Nanobody mutations against Agaricales ATG10

Target, the ubiquitin-like-conjugating enzyme ATG10 from Agaricales: MLSRSDFVLACRAFARRHPHWSWADGHRTGYGYLTRTSTHVFKIPQYPSTMLELEGEDEVGLETDDPASAHPAPAPLTVQEFIVYSASFSVPAFYFTIHDTNGTPLSLNEILQTSLFKMELPGGSEATSFALSFPSLSFPVLSQGEHPTLGTPCWYFHPCETDAAVGEFLAEVEQSDWNEETRHLRWMELWLMIVGAVVNL

Starting nanobody: QVQLVESGGGLVQAGGSLRLSCAASGSLSGAIAMGWYRQAPGKQRELVAAILSDGSTEYADSVKGRFTISRDNAKNTVYLQMNSLKPGDTAVYYCNLLQVRDFRPVRYWGQGTQVTVSS

The two are predicted to dock like this:
Amino acid sequence: MLSRSDFVLACRAFARRHPHWSWADGHRTGYGYLTRTSTHVFKIPQYPSTMLELEGEDEVGLETDDPASAHPAPAPLTVQEFIVYSASFSVPAFYFTIHDTNGTPLSLNEILQTSLFKMELPGGSEATSFALSFPSLSFPVLSQGEHPTLGTPCWYFHPCETDAAVGEFLAEVEQSDWNEETRHLRWMELWLMIVGAVVNL
Amino acid sequence: QVQLVESGGGLVQAGGSLRLSCAASGSLSGAIAMGWYRQAPGKQRELVAAILSDGSTEYADSVKGRFTISRDNAKNTVYLQMNSLKPGDTAVYYCNLLQVRDFRPVRYWGQGTQVTVSS
């Protein structure tokens, strides 16, 4: 479990160490979050004039390595990423939005086909318009919701058993000379590595 | 499913060196850490060294400056270079891999390799 104040300390230390992430203050003290913008693509390139030729003929996928196929760069997808405190679970949670070049938000089924999502779906997974569920979990893994500080529509990954995994590993590697800031920083770094097993960061 | 195969253990005199290897195979997607644990007779298994997916390393205080962990990503192999060995380093050394599957941590262990340091 991580308090809101510990989350703030951890994130500020993290942002100093990891400059691609920015700390944004909320409108209230203690309600800030980490943010960055990234670019992703569909895993199967979406070309206006050539998309069907690739998928229909080369379902094996290796033919996309054909050097004679000089395709235009895939259209970029803009992702806003957030690490926000989840009061409900007393841990961080990964939130994001994703839009195409026209500013249109992607559907869940489209999100699952992007380079942002790197996990293979278990058998028996269910996707609705607003949630992805695994048969092994009692809650959706990925859900539509609202940014806890901004109030804007977002997708988020449920902060499943990440606290236990980080806590166990951290206890094994913790050094006697670590101060509280170092412990918080390392906690956040480990947490993000767990997220990185699912999300392409 | 992941399999870990250790090698490189043996008998060595105090002050000597050994290099342990751990080759990982199988479904390695979601692996976030590999490392070495050791267990001496009558003691609990303890972390010796770990290398994480971001390339950072962690060491037990008792081995800092003497042991070095490294990784060959092309071979999915992790190495532990053990220098200035002491009799207190005598233990079975186990390779470990921490994997995240469906947001759940799963640990895999090798069979272990014996390291014996004579005085």

The site centres on a helical surface of the target, where nonpolar Phe169, Val173, Met193 and Ile194 lie near charged Glu172 and Arg186. The nanobody covers it with its framework and three binding loops, CDR1 to CDR3, with CDR3 reaching toward the target's Phe134, Val141 and Phe157. Residues are numbered sequentially along each chain, without an antibody numbering scheme.

All structures and binding effects here are computed predictions rather than experimental measurements. Every mutation is in the nanobody, and each variant is compared with the baseline, the best design up to that point.

1. What happens when Leu52 to Gln, Asp54 to Phe and Leu98 to Met are made together? Result: The predicted effect is strongly negative. In the starting design, both leucines rest on the target's Phe169, and Asp54 forms a salt bridge with its Arg186. The variant cannot be placed reliably, so its contacts are unknown. Losing a charge pair and putting a polar amide against a nonpolar surface are both plausible costs.

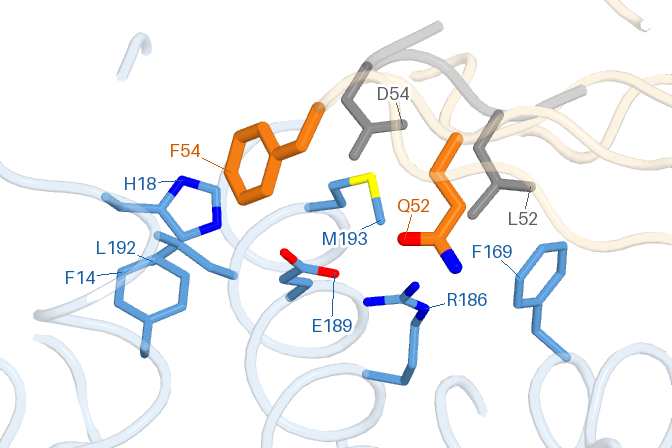
Leu52 to Gln and Asp54 to Phe near the target's Phe169, Arg186 and Met193, with old side chains gray, new ones orange and target residues blue. Only one of the repeated predictions is pictured each time, with dashes for its possible hydrogen bonds; the description keeps to bonds found in a majority of the models.

2. What does Gln99 to Leu do in CDR3? Result: Predicted affinity is higher, and this becomes the baseline. Neither side chain holds a steady contact with the target. Nearby, however, the nanobody's Phe103 gains the target's Met119 and Phe134, while Asp102 moves from that Phe134 to Pro122. The benefit may be indirect, through the way the loop sits.

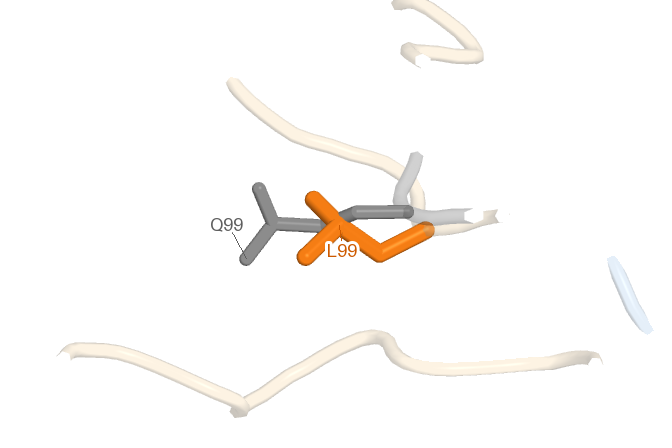
Gln99 to Leu, with no target residue close enough to be drawn.

3. How does the design respond to Gly30 to Leu, Ile32 to Leu and Asp54 to Ala? Result: Predicted affinity is much lower. In the baseline, Gly30 grazes the target's Ala197, Ile32 lies against its Met193, and Asp54 pairs with its Arg186. Alanine cannot make that salt bridge, and the leucines may reshape CDR1, but no dependable model of the complex emerges to test either idea.

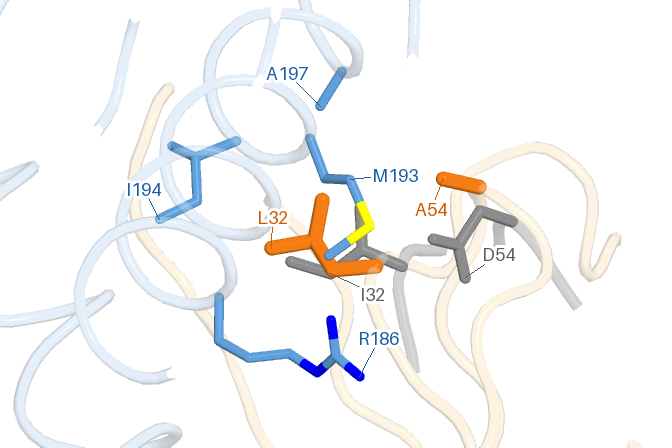
Ile32 to Leu and Asp54 to Ala beside the target's Arg186, Met193, Ile194 and Ala197.

4. What follows from Arg104 to Leu in CDR3? Result: Predicted affinity is about the same, and the baseline stays. Arginine hydrogen-bonds to the backbone of the target's Ser136, forms a salt bridge with its Glu161, and lies against Leu137 and Glu161. Leucine keeps only the packing. The polar bonds may add little on balance, as often happens where water competes for them.

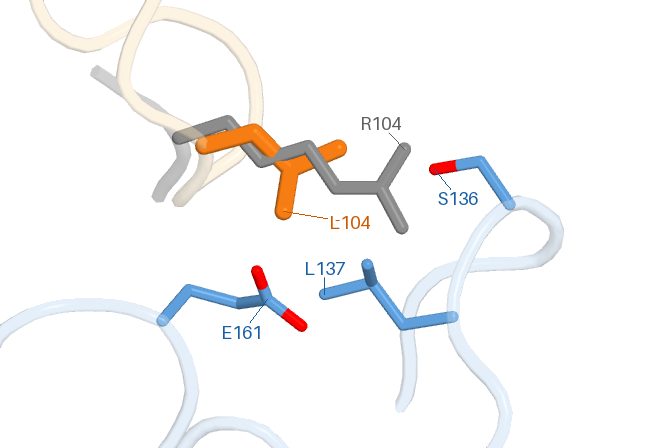
Arg104 to Leu with the target's Ser136, Leu137 and Glu161.

5. What about Tyr59 to Gln, Arg104 to Glu and Pro105 to Leu? Result: The predicted effect is negative. Position 59 keeps its backbone hydrogen bond to the target's Gln175, and position 105 still meets its Ala165. Glu104 loses arginine's bonds and only brushes the target's Leu137. Since leucine is tolerated here, repulsion from the target's Glu161 is a likelier cost than the missing bonds, though removing proline may also loosen the loop.

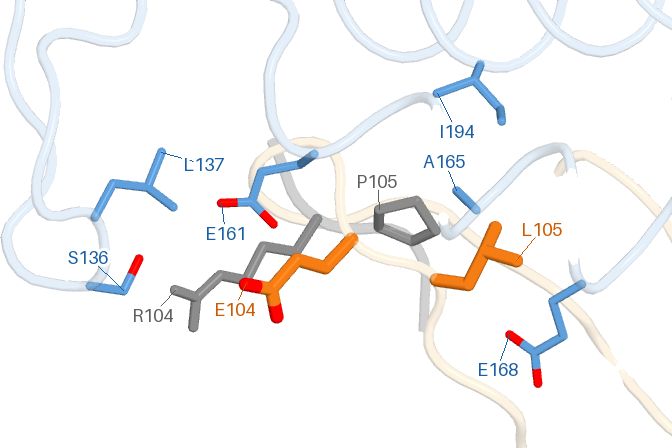
Arg104 to Glu and Pro105 to Leu near the target's Ser136, Leu137, Glu161 and Ala165.

6. How does Tyr59 to Val fare in CDR2? Result: The predicted effect is neutral, so the mutation is not kept. Both residues hydrogen-bond to the target's Gln175 through the backbone, which probably explains why the side chain matters so little.

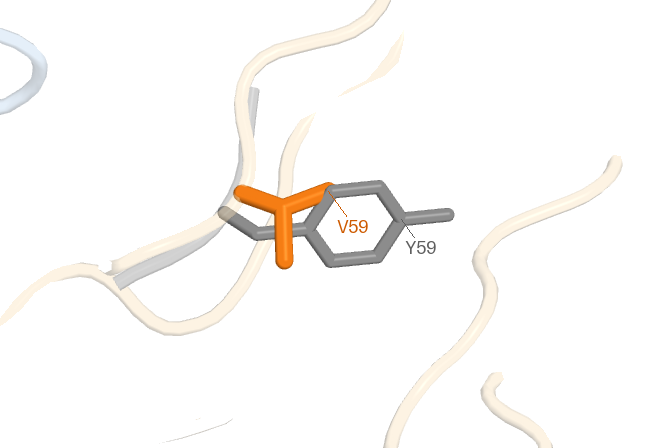
Tyr59 to Val, with no target residue near enough to appear.

7. What comes of Leu28 to Ile, Ser53 to Ala and Leu98 to Phe? Result: The predicted effect is positive, and all three enter the baseline. Position 28 has no steady target contact before or after. Ala53 settles against the target's Met193, which serine only skims. Leu98 makes marginal contact with the target's Phe169, whereas Phe98 reaches Ala165, Phe169 and Ile194. Both changes plausibly fill the nonpolar surface better, but their shares cannot be separated.

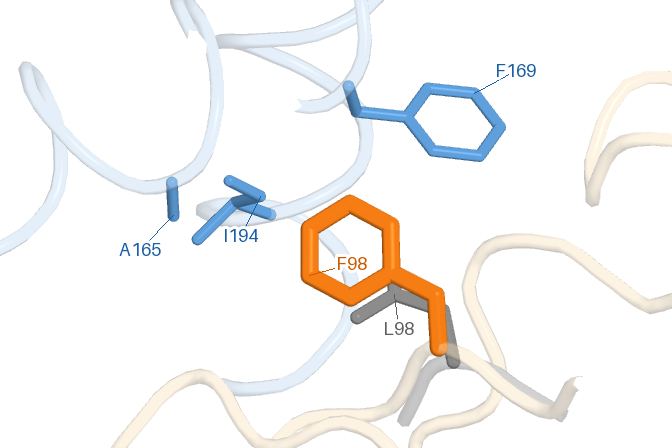
Leu98 to Phe among the target's Ala165, Phe169 and Ile194.

8. What if Gly30 to Ser and Met34 to Val accompany Arg104 to Leu? Result: Predicted affinity is higher, and the three mutations are carried forward. Position 30 gives up a faint contact with the target's Ala197, and position 34 has no steady contact either way. Leu104 drops arginine's bond to the target's Ser136 and lies against its Leu137 and Glu161, while the nanobody's Val100 loses the target's Ile194. These contacts do not explain the gain, and Leu104 alone is neutral on the earlier baseline.

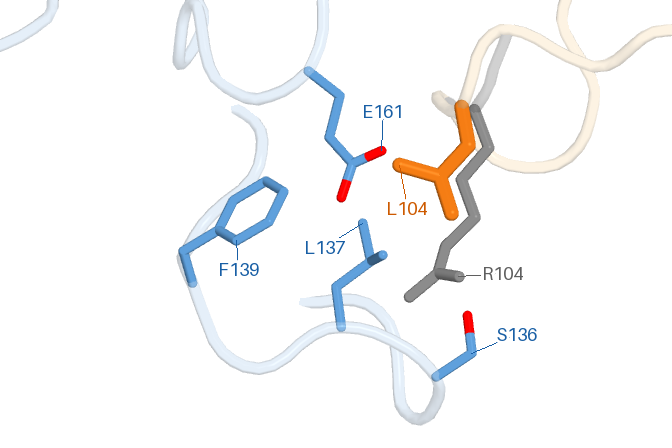
Arg104 to Leu beside the target's Ser136, Leu137, Phe139 and Glu161.

9. Where do Ala50 to Asn, Asp54 to Glu and Leu104 to Phe lead? Result: Predicted affinity is far lower. Asn50, like alanine, makes only slight contact, and Phe104 keeps leucine's partners. Glu54 still meets the target's Met193 but loses the salt bridge to its Arg186. The nanobody's Ser56 and Tyr59 also lose their hydrogen bonds to the target's Arg186 and Gln175, suggesting that CDR2 is unsettled.

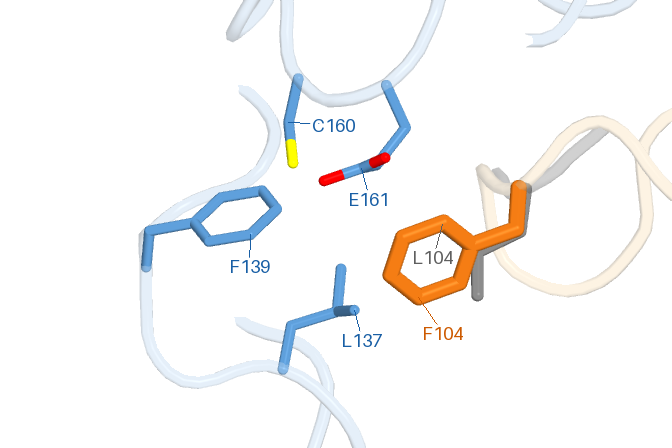
Leu104 to Phe near the target's Leu137, Phe139, Cys160 and Glu161.

10. What is the effect of Phe98 to Lys, Phe103 to Tyr and Leu104 to Phe? Result: The predicted effect is large and negative. Lys98 gains a salt bridge with the target's Glu172 but releases its Ala165 and Ile194. Tyr103 keeps phenylalanine's contacts and adds a hydrogen bond to the backbone of the target's His158, while Phe104 loses the target's Leu137. The new polar bonds apparently fail to repay the lost packing and the cost of shedding water.

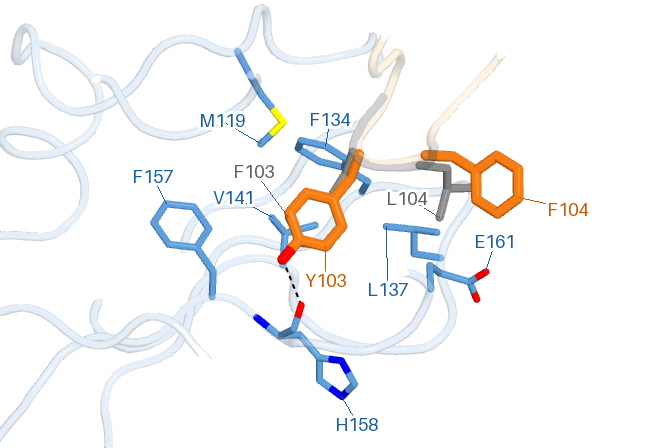
Phe103 to Tyr and Leu104 to Phe with the target's Phe134, Leu137, Phe157, His158 and Glu161.

11. How do Ile32 to Leu, Ser56 to Pro and Phe98 to Asn act together? Result: The predicted effect is sharply negative. In the baseline, Ile32 and Phe98 both meet the target's Ile194, and Ser56 hydrogen-bonds to its Arg186. The variant's position on the target is uncertain. Proline lacks serine's hydroxyl and asparagine is a small, polar substitute for a phenyl ring, so either could contribute.

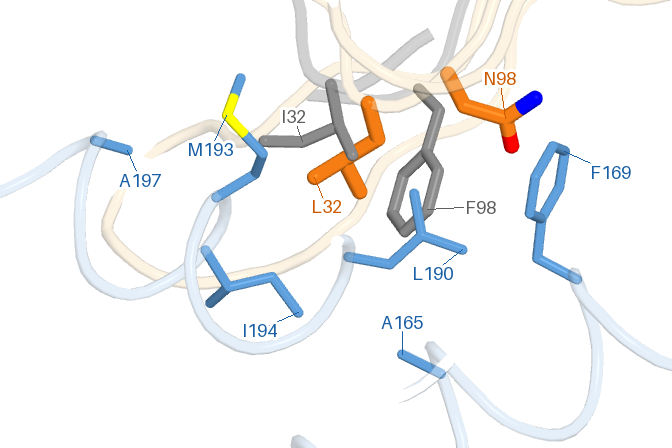
Ile32 to Leu and Phe98 to Asn near the target's Ala165, Phe169, Met193 and Ile194.

12. What do Asp54 to Ser, Ser56 to Thr and Phe103 to Tyr bring? Result: Predicted affinity is much lower. The salt bridge and hydrogen bond that positions 54 and 56 make to the target's Arg186 both disappear. Tyr103 bonds to the backbone of the target's His158 but loses its Met119. The weakened hold on the arginine is a reasonable suspect, although tyrosine may share the cost.

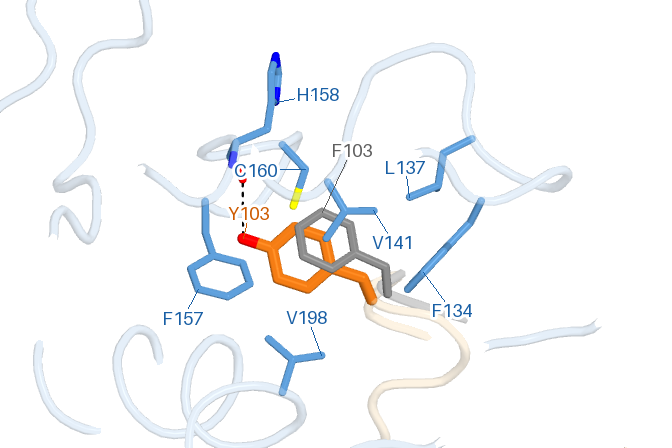
Phe103 to Tyr among the target's Phe134, Leu137, Val141, Phe157, His158 and Val198.

13. What happens with Leu52 to Met, Phe103 to Ile and Arg107 to Pro? Result: The predicted effect is strongly negative. In the baseline, Leu52 covers the target's Phe169 and Met193, Phe103 sits in a largely nonpolar pocket, and Arg107 pairs with the target's Glu172. No trustworthy binding arrangement is found for the variant. Isoleucine may underfill the pocket, and proline cannot supply the positive charge.

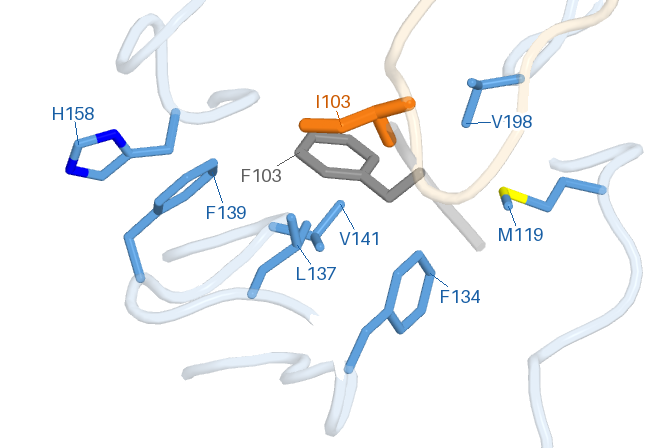
Phe103 to Ile with the target's Met119, Phe134, Leu137, Phe139, Val141 and Val198.

14. And Leu52 to Phe, Glu58 to Asn and Arg107 to Thr? Result: Predicted affinity is far lower. Phe52 adds the target's Val173 and Leu190 to leucine's contacts. Asn58 trades a salt bridge with the target's Arg186 for a hydrogen bond to its Val173 backbone, and Thr107 loses the salt bridge with its Glu172. The lost charge pairs may outweigh the broader packing, or the ring may crowd the nanobody's Ala53, which leaves the target's Met193.

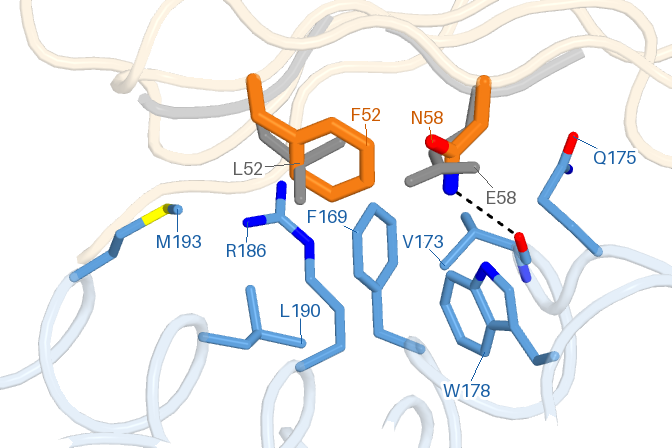
Leu52 to Phe and Glu58 to Asn near the target's Phe169, Val173, Gln175, Arg186, Leu190 and Met193.

15. How does a variant with Phe98 to His, Phe103 to Tyr and Leu104 to Arg compare? Result: The predicted effect is heavily negative. His98 hydrogen-bonds to the target's Glu168 and Glu172 but leaves its Ala165 and Ile194. Tyr103 bonds to the backbone of the target's His158 yet loses its Met119 and Phe157, and Arg104 retains only the target's Leu137. Exchanging nonpolar contact for hydrogen bonds appears to be a poor trade here.

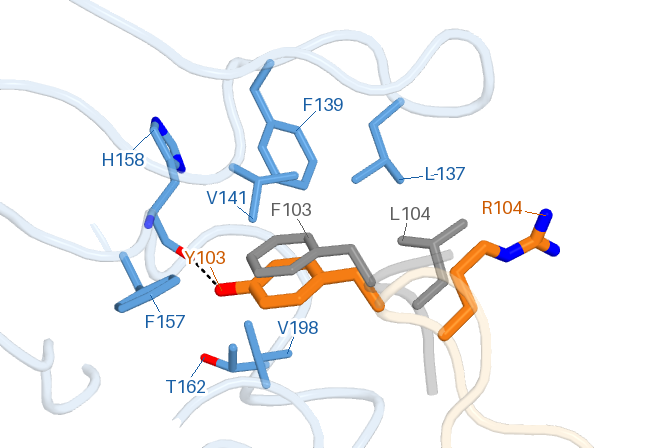
Phe103 to Tyr and Leu104 to Arg beside the target's Leu137, Phe139, Val141, Phe157 and His158.

16. What does one added hydroxyl do in Phe98 to Tyr? Result: Predicted affinity is lower. Tyrosine stays on the target's Phe169 and hydrogen-bonds to the backbone of its Ala165, but no longer nestles against Ala165 or Ile194. The nanobody's Ile32 also loses the target's Met193. This single mutation shows that the prediction prefers phenylalanine, probably because accommodating the hydroxyl disturbs the nonpolar fit.

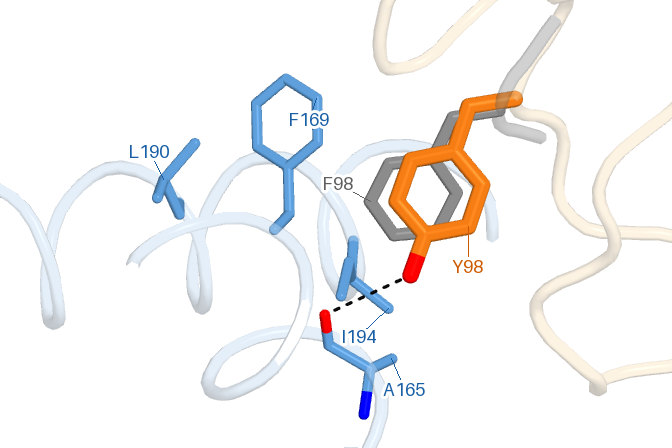
Phe98 to Tyr with the target's Ala165, Phe169, Leu190 and Ile194.

17. What follows from Asp54 to Glu, Asp102 to Ala and Leu104 to Phe? Result: Predicted affinity is much lower. Glu54 preserves aspartate's contacts this time, including the salt bridge to the target's Arg186. Ala102 loses the target's Pro122 and only grazes other residues, while Phe104 loses the target's Glu161. These modest changes do not readily explain so large a drop.

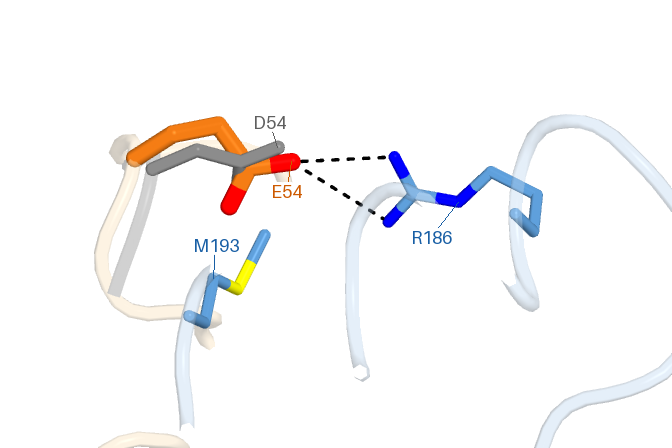
Asp54 to Glu beside the target's Arg186 and Met193.

The best design is variant 8, with predicted affinity far higher than the start and a confidently modelled interface. It carries Leu28 to Ile, Gly30 to Ser, Met34 to Val, Ser53 to Ala, Leu98 to Phe, Gln99 to Leu and Arg104 to Leu.

Final nanobody: QVQLVESGGGLVQAGGSLRLSCAASGSISSAIAVGWYRQAPGKQRELVAAILADGSTEYADSVKGRFTISRDNAKNTVYLQMNSLKPGDTAVYYCNLFLVRDFLPVRYWGQGTQVTVSS

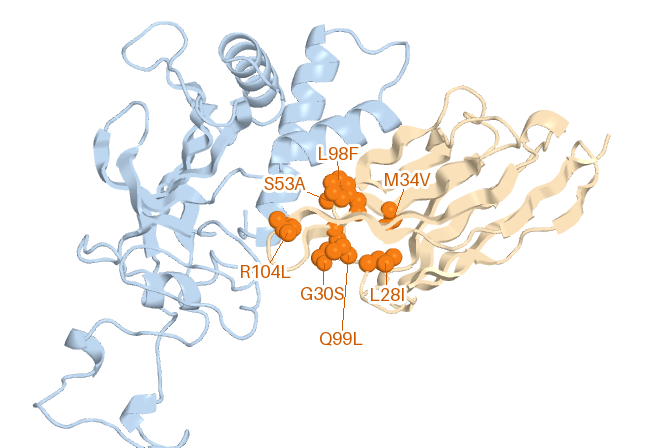
The final complex, with the target pale blue, the nanobody pale orange and side chains that differ from the start as orange spheres.

So what does this target want? The predictions favor nonpolar side chains over its helices: the nanobody's Ile32, Ala33, Leu52, Ala53 and Phe98 cover the patch formed by the target's Ala165, Phe169, Met193 and Ile194. The nanobody's Phe103 occupies a pocket lined by the target's Met119, Phe134, Leu137, Phe139, Val141, Phe157, His158 and Val198. Leucine is favored at position 99, apparently for an indirect effect.

Around this core, the predictions favor matched charges and hydrogen bonds. The nanobody's Asp54, Ser56 and Glu58 hold the target's Arg186, while Tyr37 and Arg107 hold its Glu172. There is more freedom at position 59, which binds through its backbone, and at 104, where leucine and arginine both serve.

The predictions disfavor polar groups at position 98, even ones that form new bonds. They also argue against replacing Asp54 or Phe103, removing the charges at 58 and 107, or putting glutamate or phenylalanine at 104, though these cautions rest on combined mutations and are less certain individually.